Engineer: The target is a serine/threonine-protein phosphatase from Pseudomonadota. Its site spans helices and loops, and the binder is a nanobody.

Target sequence: MSHGFRAIGCATDVGAVRDHNEDAYRANASGHLLVVADGMGGHAAGEVASRITVDTVEAAVMAEGLDLVDALARAHANVVSAGADGRGHADMGTTCVACRTTVDGMQLAWVGDSRAYRYRGRTLEALTRDHSYVQSLVDAGVIDADRAESHPDRHILARCIGTSELSRSDIDRRAVAVGAGDRILLCSDGLTGQISAEAIGHILGAEGDDQEAADALVRAAVNAGGEDNVTVIVASVA

Starting nanobody: DVQLQESGGGLVQAGGSLRLSCAASGSRSPFIFRGWWRQAPGKEREFVARILLGSMIELADSVKGRFTISIDSAENTLALQMNRLKPEDTAVYYCFALAGNLYWGQGTQVTVSS

Here is the predicted structure of the unmutated complex.
Amino acid sequence: MSHGFRAIGCATDVGAVRDHNEDAYRANASGHLLVVADGMGGHAAGEVASRITVDTVEAAVMAEGLDLVDALARAHANVVSAGADGRGHADMGTTCVACRTTVDGMQLAWVGDSRAYRYRGRTLEALTRDHSYVQSLVDAGVIDADRAESHPDRHILARCIGTSELSRSDIDRRAVAVGAGDRILLCSDGLTGQISAEAIGHILGAEGDDQEAADALVRAAVNAGGEDNVTVIVASVA
Amino acid sequence: DVQLQESGGGLVQAGGSLRLSCAASGSRSPFIFRGWWRQAPGKEREFVARILLGSMIELADSVKGRFTISIDSAENTLALQMNRLKPEDTAVYYCFALAGNLYWGQGTQVTVSS
Repeated sequence: MSHGFRAIGCATDVGAVRDHNEDAYRANASGHLLVVADGMGGHAAGEVASRITVDTVEAAVMAEGLDLVDALARAHANVVSAGADGRGHADMGTTCVACRTTVDGMQLAWVGDSRAYRYRGRTLEALTRDHSYVQSLVDAGVIDADRAESHPDRHILARCIGTSELSRSDIDRRAVAVGAGDRILLCSDGLTGQISAEAIGHILGAEGDDQEAADALVRAAVNAGGEDNVTVIVASVA
Repeated sequence: DVQLQESGGGLVQAGGSLRLSCAASGSRSPFIFRGWWRQAPGKEREFVARILLGSMIELADSVKGRFTISIDSAENTLALQMNRLKPEDTAVYYCFALAGNLYWGQGTQVTVSS
């Protein structure tokens, strides 16, 4: 049985506060590959890191057939190398969340706090777990989960592509069963920091067209404050 | 993996001082930050102090001017110097470190008698 996406919608916005969009994304329909990266670093260096990452992942998967973990590991090496060569900045980095469907299901890999969700049967299910300080505090029972999104340290990452301490074992992966009728959402934290999972699920339920859903999600995040760059990919499983 | 071990807790009179230490062992370095949280009886765990990237210090308002946080780079040991202790400082003090994951020590008891 073949797998893939029968429709893909993408939207990105600098938001209401920032001057530059340091997010990057790729939607490769023929490769069944979706990637979102949220760049960080001064003087638009985050834009360099996120672009290198999405380009590297697409090339590694499409031209060389690497799995997603190896693709993200290469993206890490390329971001580090670019910083060392004066392209961007030595302290630049990025998150990345990537998924790909095959005949066996959907593969997912990520570093950082960009997220993937599956929308099925009016239920929005988180597929990733943030690599953040705050998520670690929640896991340790130090703070309640409902305080995480408003925590003053909510932007502190535990793992980031491009930093010297990242190892291959820090790249998380997951295999997910998917089927026709499922929708996949990939997003940067500019979405999830501005609107709740309940609001995201409502918009997905109300907007059957994936491009209209992506536009509505970005618009909702910007209207709620737009404090960060926001990027979404909404895709319907074939 | 990283293992953290606290030491230096104990019983002290109000106005006194204690020095806590936290030794880190394992293969993971460098740390994004290291620091201390504490938990008083019947209360939520609260932030005390941290050092980011080896030099940038943040202290909770309740301990500013009384507590000092430092790293002994030669021994890779985090220290918390606690001066002018108050009964309100009575708590279990937990060392923590962030490096890919968040690691915690087992905690050390500090009791400040009036």

Analyst: The site offers a largely hydrophobic patch, including Y133, L137, V142 and I156, bordered by charged residues such as D153, R159 and D170. All structures and binding outcomes here are computed, not measured. Numbering is sequential along each chain, with no antibody scheme.

Engineer: What happens with G100Y+L102M in the binder's CDR3? G100 forms backbone hydrogen bonds with target A158 and R159, while L102 rests against target Y133, S136 and L137.

Analyst: The design comes out far behind the start in the prediction. No reliable binding arrangement emerges, so there are no new contacts to interpret, and neither mutation can be blamed alone.

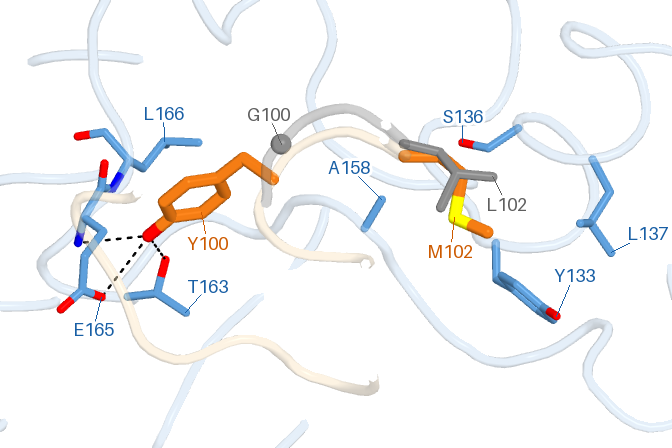
G100Y+L102M is shown near target Y133, L137 and A158, with old side chains gray, new ones orange and target residues blue. Only one of the repeated predictions is pictured each time, with dashes for its possible hydrogen bonds; the text follows the consensus of the predictions, so the two can differ.

Engineer: And F96L+L102F? F96 only grazes target Y133, which L102 also contacts.

Analyst: This also falls far behind in the prediction. The nanobody's placement is again uncertain, leaving the cause unexplained. The start remains the running best.

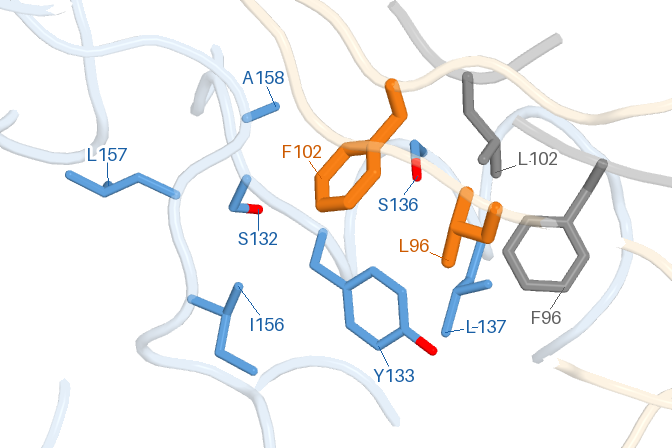
F96L+L102F is shown with target Y133, S136 and L137.

Engineer: What about S29R+M56D, in CDR1 and CDR2? Neither original residue consistently touches the target.

Analyst: It comes out ahead in the prediction and becomes the running best. R29 forms a salt bridge with target D170, while binder R28 loses its own. D56 makes no lasting contact. Position 29 may present the positive charge better, but the two mutations' effects are not separated.

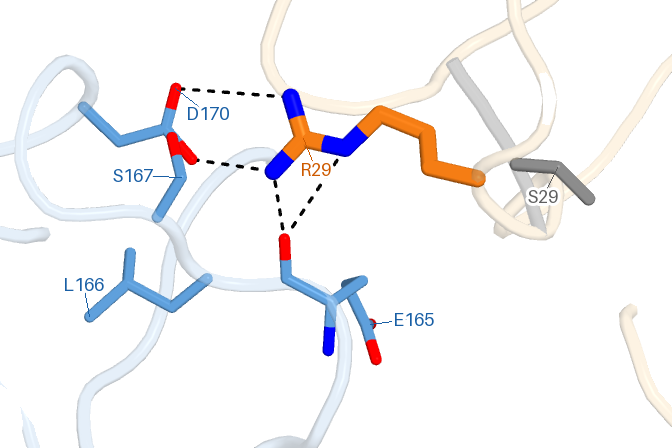
S29R is shown near target E165, S167 and D170.

Engineer: How does I32W+F33R fare in CDR1? I32 lies against target A158, and F33 against target Y133 and I156.

Analyst: The prediction puts it far behind the running best. W32 merely brushes target E165, R33 skims target I156 and L157, and binder R29 loses its salt bridge. Losing snug hydrophobic contacts is the likely cost.

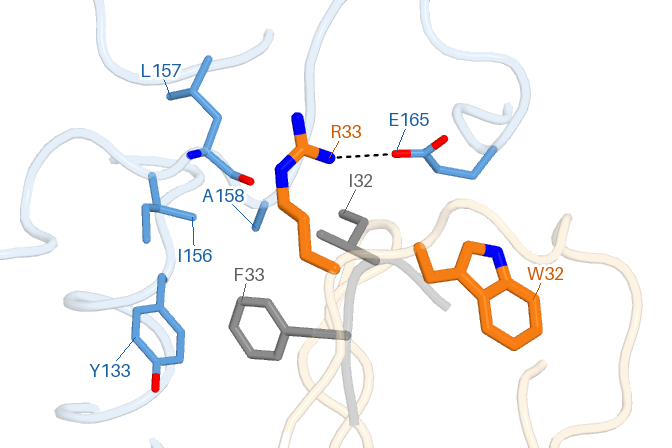
I32W+F33R is shown with target Y133, I156, A158 and E165.

Engineer: What of G100I+N101D? Alongside G100's backbone bonds, N101 hydrogen-bonds to target R159.

Analyst: It lands far behind in the prediction. I100 contacts target R159 and D170, and D101 makes a salt bridge with R159. However, the backbone bonds disappear, and binder L98 leaves target A158. The new charge pair apparently cannot compensate.

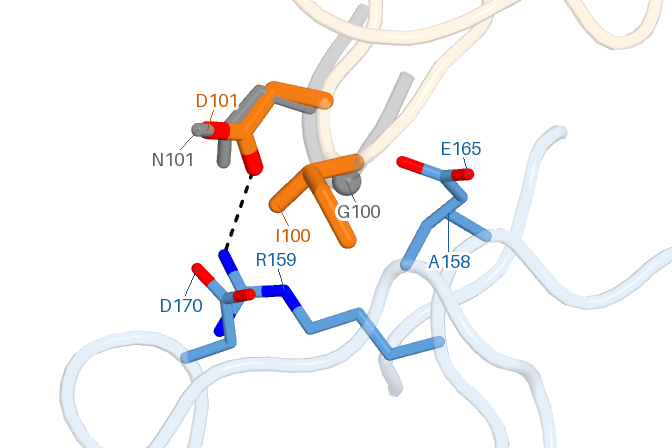
G100I+N101D is shown beside target A158, R159 and D170.

Engineer: And E58R in CDR2? E58 sits close to target D153, another negative charge.

Analyst: This design comes out ahead in the prediction, so E58R joins the running best. R58 forms a salt bridge with D153 and leans on target P152. Binder F33 also reaches D153, while I32 loses contact with target A158. Turning repulsion into attraction probably explains the gain.

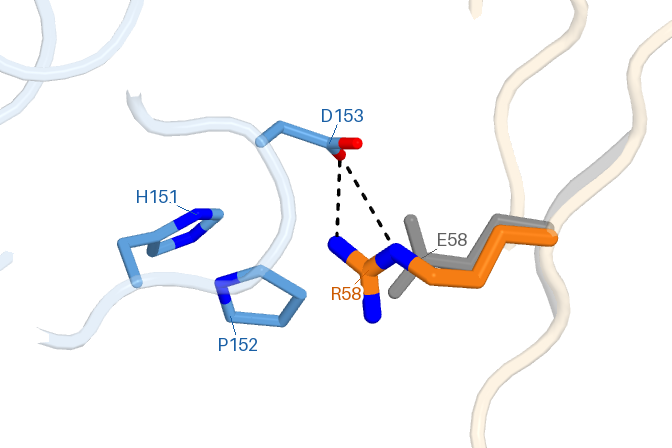
E58R is shown near target H151, P152 and D153, with the old binder laid onto the new pose.

Engineer: What does R58L+L98F do? R58 has those contacts with target P152 and D153, and L98 in CDR3 touches target Y133 and A158.

Analyst: It drops far behind in the prediction. L58 keeps P152 but loses the salt bridge, and F98 retains leucine's partners. Elsewhere, binder W37 loses its hydrogen bond to target Y133, and binder R45 and F33 lose contact with V142 and D153, respectively. Lost charge, added bulk or both could be responsible.

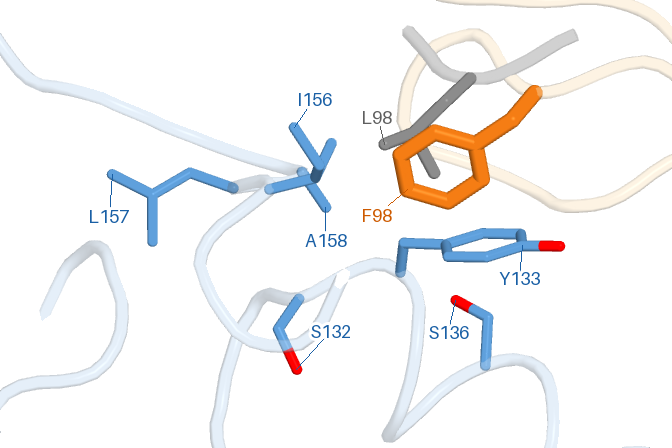
L98F is shown with target Y133, I156 and A158.

Engineer: How about R28T in CDR1? In the running best, R28 has no stable target partner.

Analyst: The two designs come out about level in the prediction, and R28 stays. T28 finds no partner either, suggesting that this side chain now matters little.

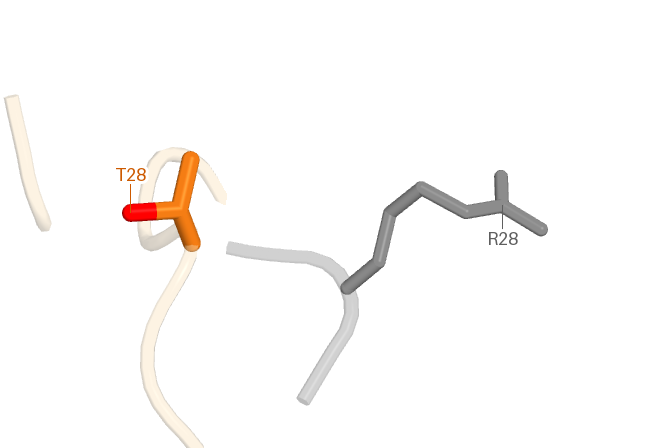
R28T is shown with the old binder laid onto the new pose and no target residue close enough to draw.

Engineer: And F96D? F96 now sits against target Y133.

Analyst: In the prediction, it trails far behind. D96 hydrogen-bonds to Y133, binder L52 gains contact with target I156, and binder F33 loses target D153. One hydrogen bond probably cannot repay losing an aromatic contact and placing a charge beside a hydrophobic patch.

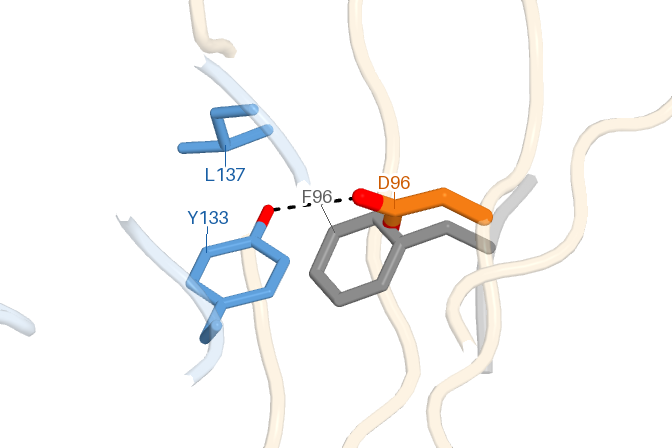
F96D is shown beside target Y133 and L137.

Engineer: What about L102S alone? The leucine spans target Y133, S136 and L137.

Analyst: That comes out far behind in the prediction. S102 just grazes S136, and binder L52 and F33 change contacts as they do with F96D. Serine seems too small and polar to cover this face of the target helix.

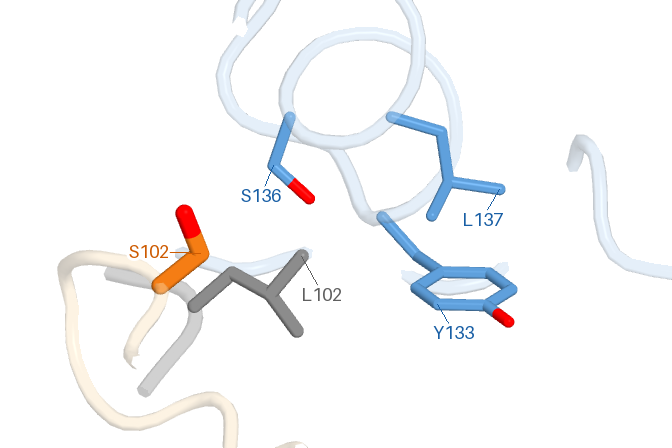
L102S is shown with target Y133, S136 and L137.

Engineer: How does R29Y compare? In the current model, R29 only brushes target E165.

Analyst: The prediction is roughly a tie, so R29 stays. Y29 has no persistent contact, and binder F33 loses target D153. The arginine appears to contribute little in this design.

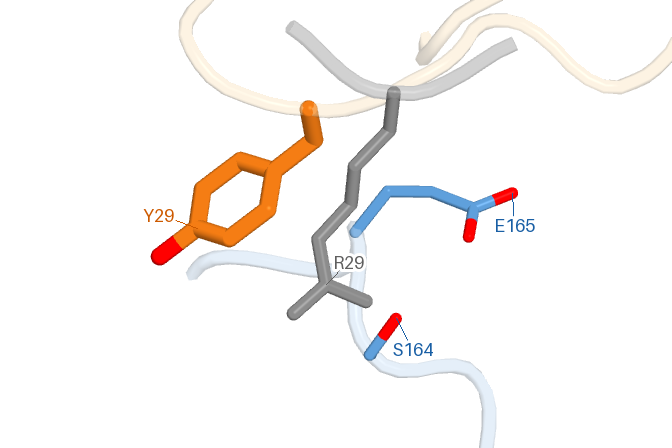
R29Y is shown near target S164 and E165.

Engineer: What happens with F33I+G100Y? F33 touches target Y133, D153 and I156, and G100 bonds to target A158 and R159.

Analyst: The pair ends up far behind in the prediction. I33 keeps Y133 and I156, while Y100 trades the backbone bonds for packing against target R159 and D170. Binder I32 and L52 gain contacts, but W37 and N101 lose their hydrogen bonds, and L102 leaves target Y133. Disruption around position 100 is a plausible cause, though neither mutation is isolated.

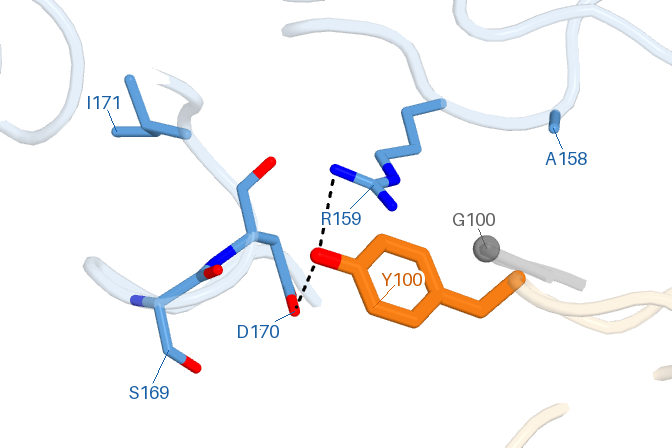
G100Y is shown with target A158, R159 and D170.

Engineer: And F33M+G54N? F33 again starts against target Y133, D153 and I156, while G54 in CDR2 has no regular contact.

Analyst: The prediction places this design ahead, and both mutations enter the running best. M33 holds Y133 and I156 but not D153, and N54 has no steady partner. Binder I32 regains target A158, and binder L52 meets I156. Flexible methionine may help its neighbors settle, but a contribution from N54 cannot be excluded.

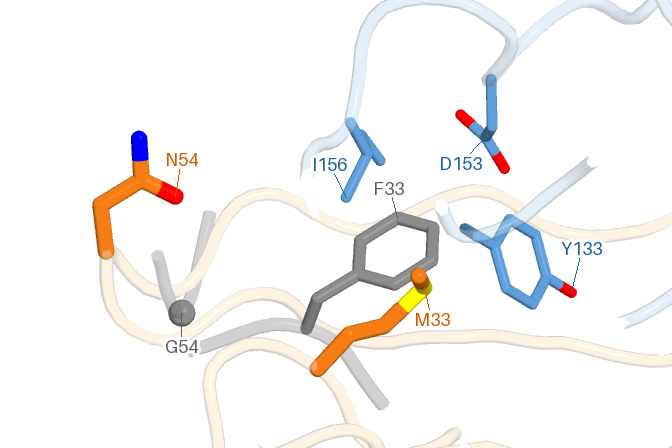
F33M+G54N is shown with target Y133, D153 and I156.

Engineer: What about F96S+G100P? F96 rests on target Y133, and G100 still bonds to target A158 and R159.

Analyst: It comes out behind in the prediction. S96 loses Y133, and P100 only skims target A158, R159 and D170. Binder R58 adds packing against target D153, but binder N101 loses its hydrogen bond and W104 leaves target L137. Proline has no backbone NH to donate, which may compound the loss of the aromatic ring.

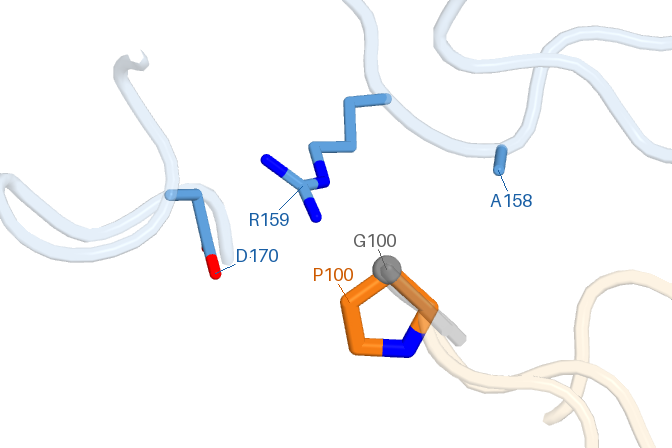
G100P is shown beside target A158, R159 and D170.

Engineer: How does I32D+G100N fare? I32 touches target A158, and G100 bonds to both A158 and R159.

Analyst: This falls behind the running best in the prediction. D32 only brushes target L157 and A158. N100 keeps a backbone bond to R159 and adds hydrogen bonds to target E165 and D170, but loses the A158 bond. Binder M33 gains target D153, while binder R29 loses a salt bridge to D170 that is present in the running best. The new polar contacts seemingly do not replace those around A158.

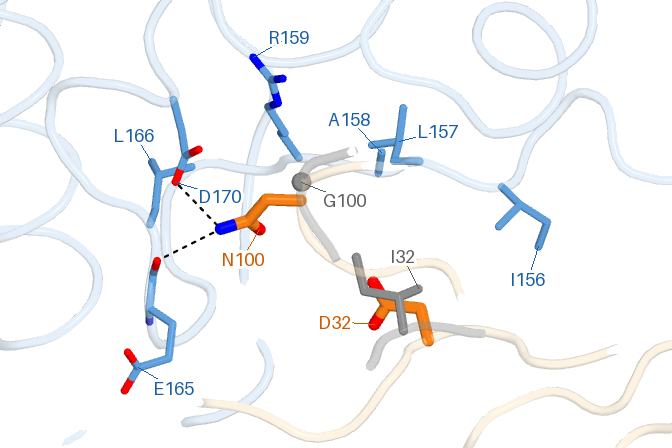
I32D+G100N is shown with target A158, R159, E165 and D170.

Engineer: Which design is best overall?

Analyst: The one carrying S29R+F33M+G54N+M56D+E58R. It comes out far ahead of the start in the prediction, with a confidently modelled interface.

Final nanobody: DVQLQESGGGLVQAGGSLRLSCAASGSRRPFIMRGWWRQAPGKEREFVARILLNSDIRLADSVKGRFTISIDSAENTLALQMNRLKPEDTAVYYCFALAGNLYWGQGTQVTVSS

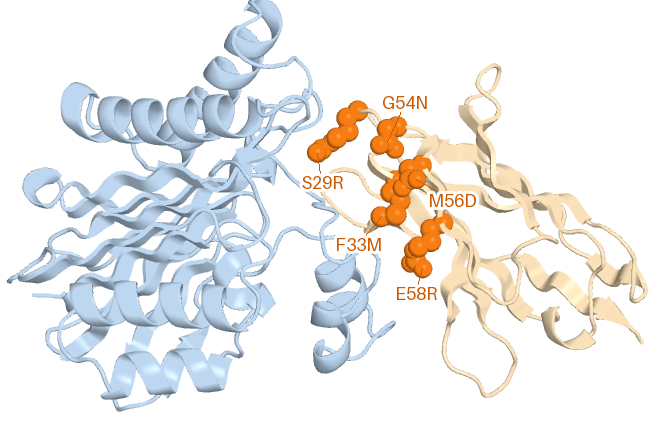
The whole final complex is shown with the target pale blue, the binder pale orange and side chains that differ from the start as orange spheres.

Engineer: What does this target want from a binder?

Analyst: The predictions favor hydrophobic cover over target Y133, L137 and V142, supplied by binder F96, L98 and L102 with framework W37 and W104. Nonpolar I32, M33 and L52 on the binder extend that cover to target I156 and A158.

They also favor positive charge facing target D153, from binder R50 and R58. Binder R29 reaches target D170, though the case for needing it is weaker. At binder position 100, glycine allows backbone bonds to target A158 and R159, with neighboring N101 also bonding to R159. Every design replacing that glycine falls behind, although each carries a second mutation.

The predictions argue against small polar or charged residues on the hydrophobic patch, an acid facing target D153, and trading backbone bonds for new side-chain contacts.